The target is a winged helix DNA-binding domain protein from Sphingomonadales.

Target sequence: MVSSEFQPKGPTDLRSTISDDDRMLYLMDEISRRARRSYDLSVAELGLNRTQWRIIGLLLQEPDLTQGEIAKRLELESATIGQAVMALCKRGVTQREKTPSDGRVWKIRFTDDIKELLPQLRLAADRLHEVLWMGFKPDEKAMLRRLLDQLSKNLTIIPNAID

Starting minibinder sequence: GEERKEKVKEVFREVVKENPELKVSDEQLEEFFRYIDENKVSSPEAIANLFNNALSDIHDEEVYNQPLPEELIKRLKELE

All structures and binding effects described here are computed predictions, and none has been measured.

## N39L in the second helix

With N39L, the variant ranks lower than the starting design, which remains the reference. The binder's Asn39 rests against the target's Leu41, so leucine might seem a natural hydrophobic partner. Yet the variant cannot be placed on the target with confidence. The small polar amide may suit this spot better than a greasy side chain, although the contact with Leu41 alone does not explain why.

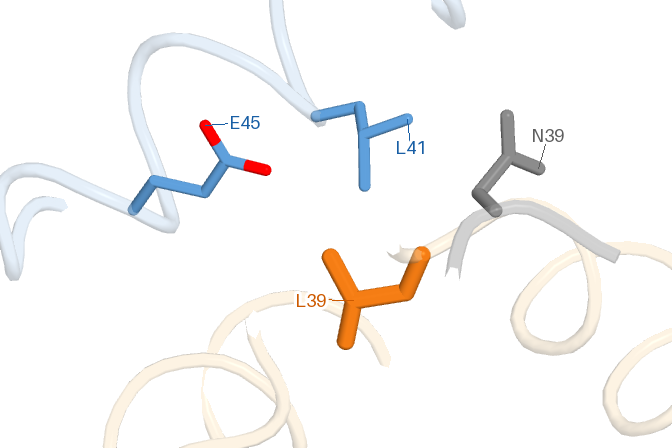
N39L near the target's Leu41 and Glu45, with the old side chain in gray, the new one in orange and target residues in blue. Throughout, dashed lines are the polar contacts of just the one model drawn; the text counts only contacts that most of the models share.

## N52I in the third helix

Predicted binding is stronger with N52I. The binder's Asn52 only grazes the target's Asn49, whereas isoleucine settles against it. A branched hydrocarbon can cover part of a polar residue without needing a hydrogen bond partner, and this closer fit plausibly accounts for the gain.

Nearby, the binder's own Asn49 gains a hydrogen bond to the backbone of the target's Gly47. The binder's Asn53 and Asp57 both ease away from the target's Asp40, giving up some packing but also relieving a close approach of negative charges. N52I is carried forward in the new reference.

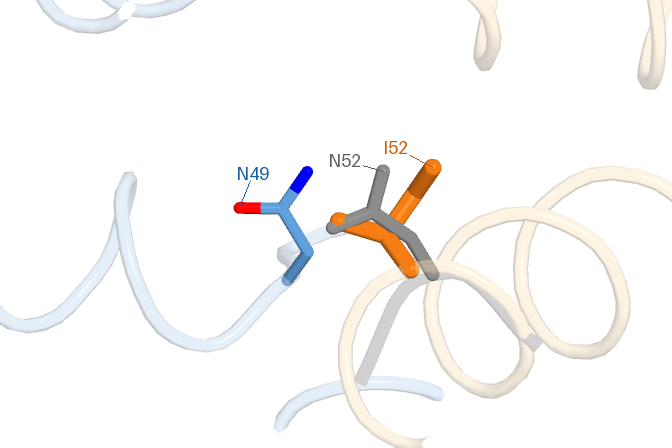
N52I beside the target's Asn49.

## E62L in the loop after the third helix

The E62L variant ranks lower and is set aside. The binder's Glu62 forms a salt bridge with the target's Arg54 while leaning on its Leu76. Leucine could in principle keep the hydrophobic contact, but it has no charge to offer the arginine, and no reliable binding pose emerges. The negative charge is probably an important part of what this position contributes.

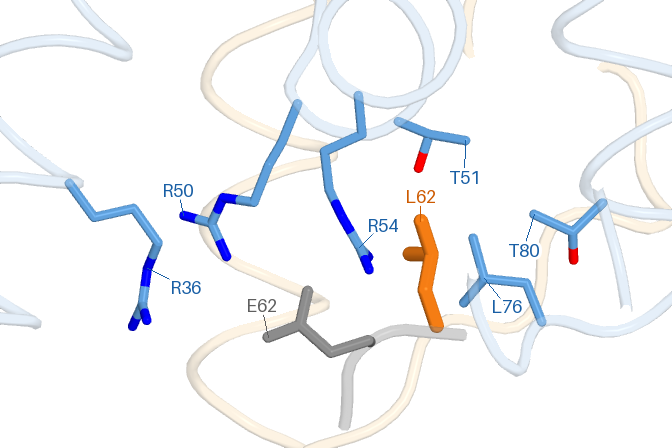
E62L, with the variant laid onto the earlier design's pose, among the target's Arg36, Arg50, Thr51, Arg54, Leu76 and Thr80.

## D60G in the same loop

D60G ranks higher and joins N52I in the reference. Neither aspartate nor glycine at this binder position keeps a lasting contact with the target. The one addition lies elsewhere, where the binder's Ala46 now meets the target's Glu45.

Any benefit is therefore likely to be indirect. Glycine can adopt backbone angles that other residues find costly, which may help the loop lie along the target, but the contacts do not establish a cause.

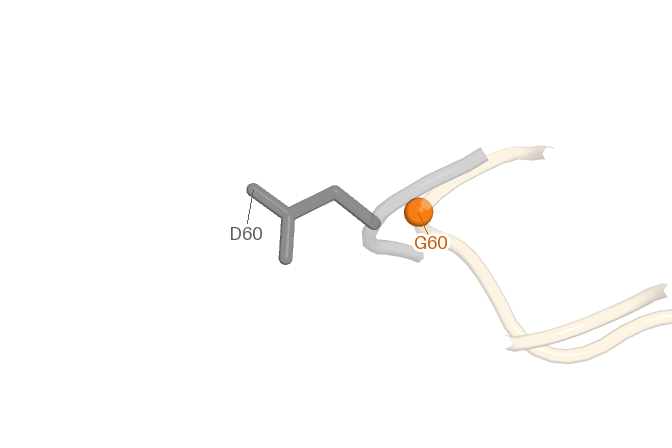
D60G, with no target residue close enough to be drawn.

## V41E between the second and third helices

Predicted binding is much weaker with V41E, so the reference keeps its valine. The binder's Val41 only brushes the target's Leu41 and Glu45, yet with glutamate there, the model no longer settles on a convincing complex. A carboxylate would be poorly matched to both neighbors, one hydrophobic and the other already negative. Even a residue that makes little contact may be restricted by its surroundings.

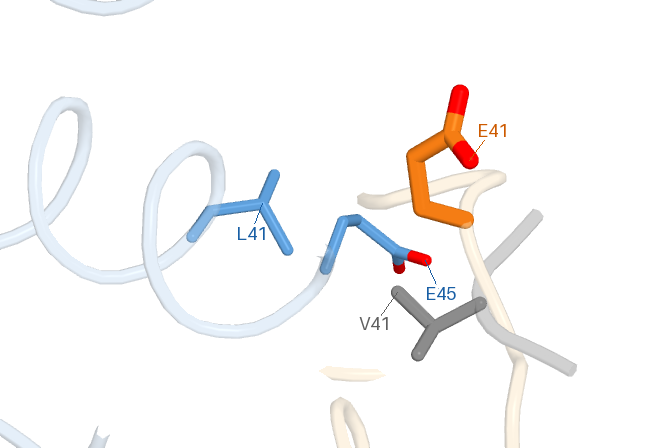
V41E next to the target's Leu41 and Glu45.

## Y35L in the second helix

Y35L ranks far below the reference and is dropped. The binder's Tyr35 lays its side chain against the target's Leu41 and hydrogen bonds to the backbone of its Arg37. Leucine is hydrophobic too, but it is shorter and has neither the flat ring nor the hydroxyl. The variant's placement becomes uncertain, suggesting that this site needs tyrosine's reach, shape or polar tip, though one replacement cannot separate them.

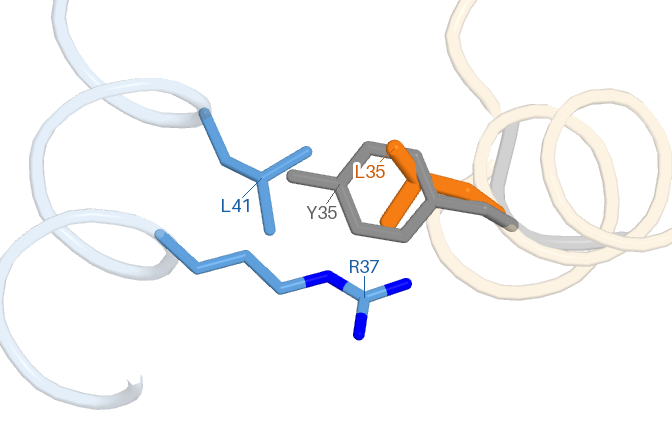
Y35L alongside the target's Arg37 and Leu41.

## A46M early in the third helix

A46M leaves predicted binding about the same. The binder's Ala46 sits against the target's Ala44 and Glu45, and methionine keeps those contacts while reaching its Leu41 as well. Meanwhile, the binder's Asp57 moves close to the like-charged Asp40 of the target again.

The long, flexible side chain seems to find room, but touching more of the target brings no net advantage. Alanine stays in the reference.

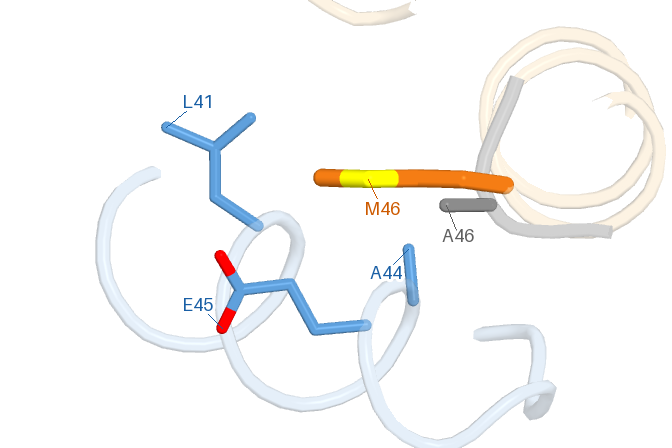
A46M with the target's Leu41, Ala44 and Glu45.

## Y64S in the loop before the fourth helix

The Y64S variant ranks about level with the reference, which is unchanged. The binder's Tyr64 spreads across the target's Asn49, Gln83 and Ala84 and forms a hydrogen bond with its Gln52. Serine is much smaller and makes only glancing contact with the target's Thr80 and Gln83.

Losing so much contact would be expected to cost something, and the contacts do not explain why it does not. A residue can look central in a model without being essential to the ranking.

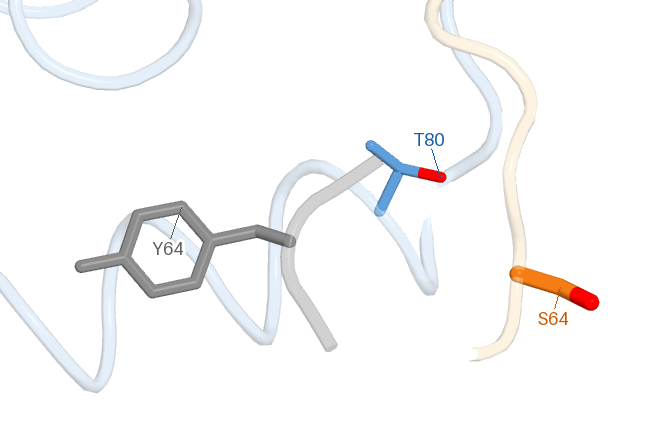
Y64S near the target's Thr80, with the old binder laid onto the new pose.

## E70W in the fourth helix

E70W weakens predicted binding and is not kept. The binder's Glu70 lies at the edge of the interface, just within reach of the target's Lys90, and tryptophan makes equally faint contact. The large ring thus finds no new surface to cover. Glutamate may offer a loose electrostatic attraction to the lysine even without a salt bridge, and it is also better suited to contact with water.

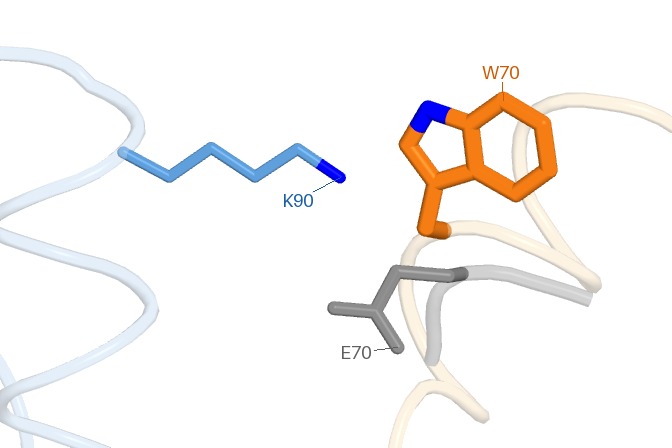
E70W near the target's Lys90.

## Q66S at the start of the fourth helix

With Q66S, the ranking falls sharply, and the reference retains glutamine. The binder's Gln66 lies against the target's Gln83, whereas the serine variant yields no trustworthy arrangement of the two proteins. Serine is still polar but has much less reach. A plausible reading is that glutamine's length and shape let it hold this end of the binder against the target's helix.

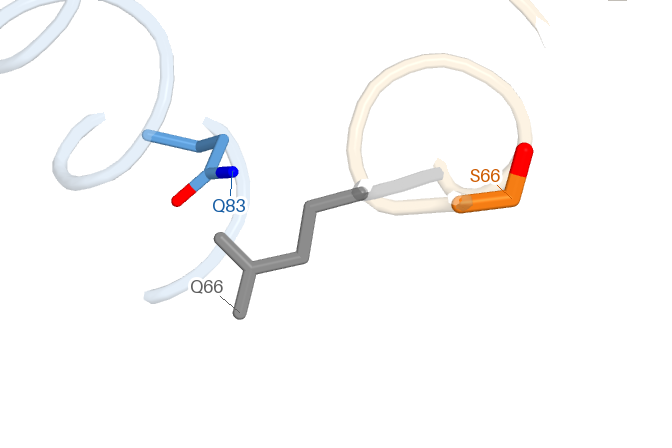
Q66S opposite the target's Gln83.

## D57F late in the third helix

The D57F variant ranks much lower and is discarded. The binder's Asp57 forms salt bridges with the target's Arg36 and Arg50, in a patch rich in positive charge. Aromatic rings can stack against arginine, but phenylalanine does not produce a dependable pose here. Removing the carboxylate most likely takes away an electrostatic anchor that the ring cannot replace.

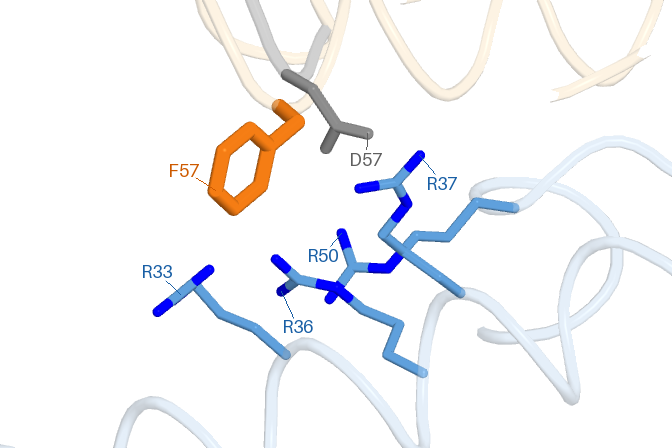
D57F among the target's Arg33, Arg36, Arg37 and Arg50.

## E45L early in the third helix

Predicted binding is weaker with E45L, and the reference stands. The binder's Glu45 skims the target's Ala44 and Gly47, while leucine makes no persistent contact at all. At the other end of the interface, the binder's Pro67 comes to rest on the target's Gln83, but the variant still falls short. The replacement may simply leave a hydrophobic group exposed where a charged one was comfortable.

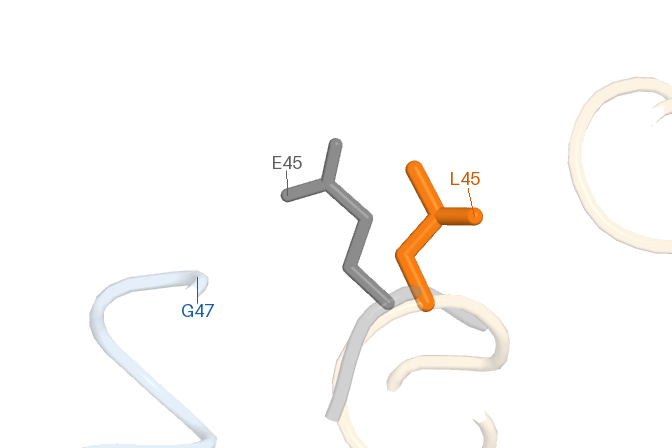
E45L near the target's Gly47.

## S56A in the third helix

S56A ranks lower, so serine is retained. Both serine and alanine at this binder position make only marginal contact with the target's Arg50. The binder's Asn65 also gains contact with the target's Ala79 and Thr80, without any overall benefit. The small hydroxyl may suit the polar surroundings of the arginine, but no lost contact accounts for the decline.

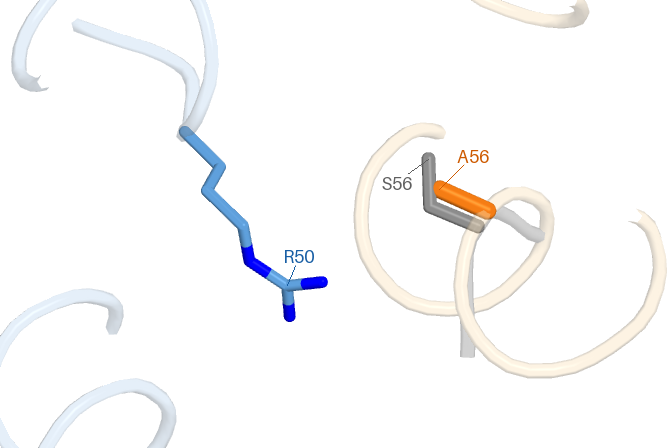
S56A beside the target's Arg50.

## Q66H at the start of the fourth helix

The Q66H variant also ranks below the reference and is left behind. Histidine fails to maintain the contact that the binder's Gln66 makes with the target's Gln83. The neighboring binder residue, Asn65, picks up contact with the target's Ala79 and a hydrogen bond to the backbone of its Thr80, apparently too little to compensate.

Together with Q66S, this suggests that polarity alone is insufficient here. Neither a short side chain nor a rigid ring reproduces the fit of glutamine.

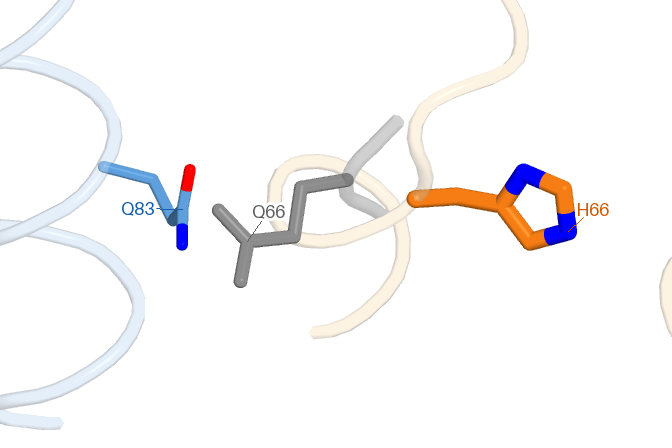
Q66H opposite the target's Gln83.

## P69I in the fourth helix

Predicted binding is much stronger with P69I, which joins N52I and D60G in the reference. The binder's Pro69 has no sustained contact with the target, and isoleucine only just reaches the target's Asn49. More happens at the binder's Tyr64, which gains a hydrogen bond to that same Asn49 and contact with the target's Thr51. The gain comes even though the binder's Ala46 loses contact with the target's Glu45 and its Asp57 again approaches the target's Asp40.

So light a touch seems unlikely to explain so large an effect. Replacing proline frees the backbone and restores an amide hydrogen, which may let the helix and the preceding loop seat themselves better.

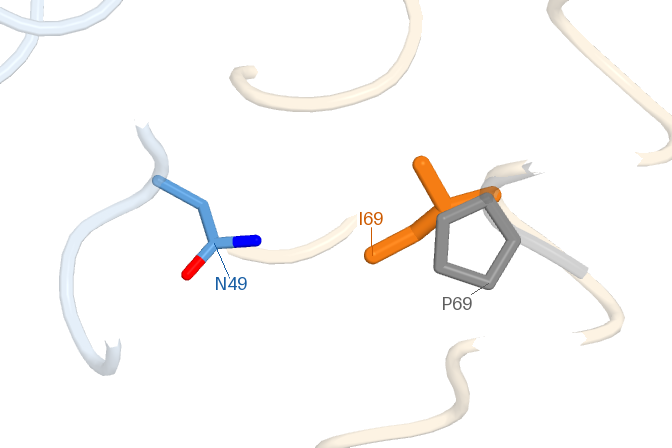
P69I near the target's Asn49.

## D57Y late in the third helix

D57Y ranks lower and is not adopted. In the current reference, the binder's Asp57 pairs with the target's Arg37 and Arg50, though it also sits near the target's Asp40. Tyrosine gives up the salt bridges and makes only fleeting contact with the target's Arg33. The binder's Glu62 now pairs with Arg50, while its Ile52 slips off the target's Asn49.

Both aromatic replacements at this position fare worse than aspartate. The attraction to the arginines appears to be worth the repulsion from Asp40.

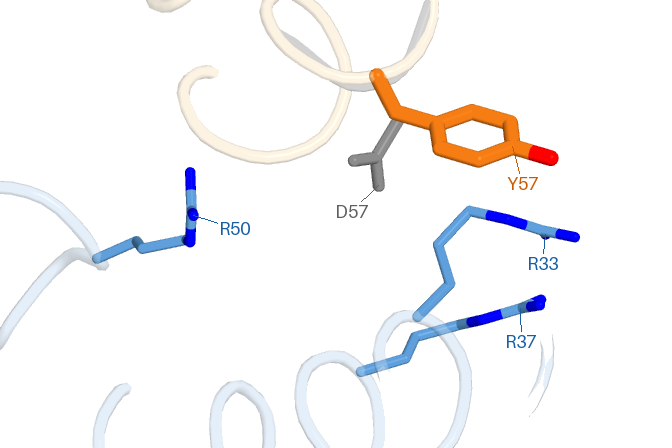
D57Y among the target's Arg33, Arg37 and Arg50.

## A46L early in the third helix

With A46L, predicted binding is far weaker, and alanine is kept. Leucine preserves the contact that the binder's Ala46 makes with the target's Ala44 and adds one with its Glu45. Farther away, the binder's Glu62 gains packing against the target's Thr51 and Arg54, but its Tyr64 loses the hydrogen bond to the target's Asn49.

Size alone is an unlikely explanation, since methionine was tolerated, albeit in an earlier reference. Leucine's branched shape may be harder to accommodate, nudging the binder out of its preferred position.

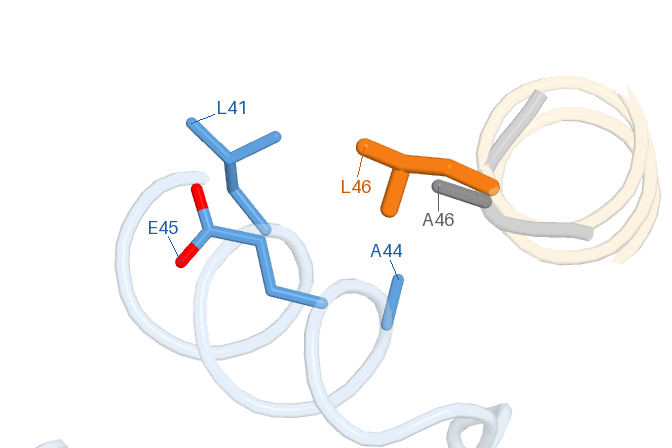
A46L with the target's Leu41, Ala44 and Glu45.

## The best design and what the target favors

The best design overall is N52I+D60G+P69I. It ranks far higher than the starting design, and its interface is predicted with confidence.

Final sequence: GEERKEKVKEVFREVVKENPELKVSDEQLEEFFRYIDENKVSSPEAIANLFINALSDIHGEEVYNQPLIEELIKRLKELE

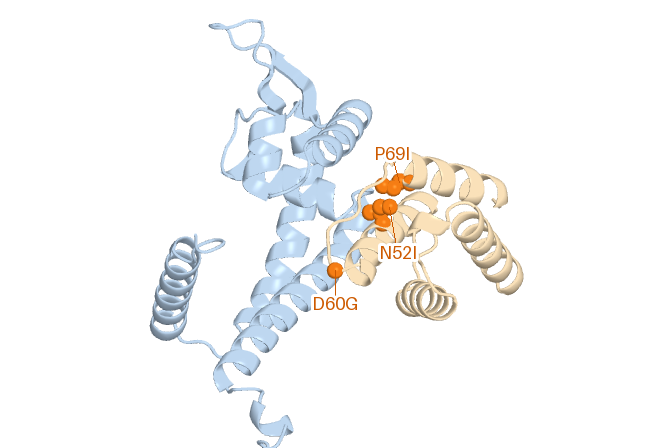
The whole final complex, with the target in pale blue, the binder in pale orange and the side chains that differ from the start as orange spheres.

Around the target's Leu41 and Ala44, the predictions favor closely fitted side chains: tyrosine at binder position 35, asparagine at 39, valine at 41 and alanine at 46, where methionine is tolerated. The binder's Leu50 covers this patch too, and its Asn53 hydrogen bonds to the target's Asp40 and Arg50 backbone, although neither was varied.

The target's arginines favor acidic partners, with the binder's Asp57 facing Arg37 and Arg50 and its Glu62 facing Arg54. Near the target's Asn49, isoleucine is preferred at binder positions 52 and 69, and glycine at 60 seems to help indirectly. The binder's Gln66 holds the far end, lying against the target's Gln83 and Ala87 and hydrogen bonding to Gln83 through its backbone. Binder Tyr64 makes broad contact, though serine did about as well before P69I was introduced.

The predictions argue against trading the binder's salt bridges for uncharged bulk, placing a negative charge at 41, using leucine at 35, 39 or 46, or exchanging Gln66 for serine or histidine. At the rim, they favor leaving the binder's Glu45, Ser56 and Glu70 polar, since hydrophobic replacements there gain no real hold on the target.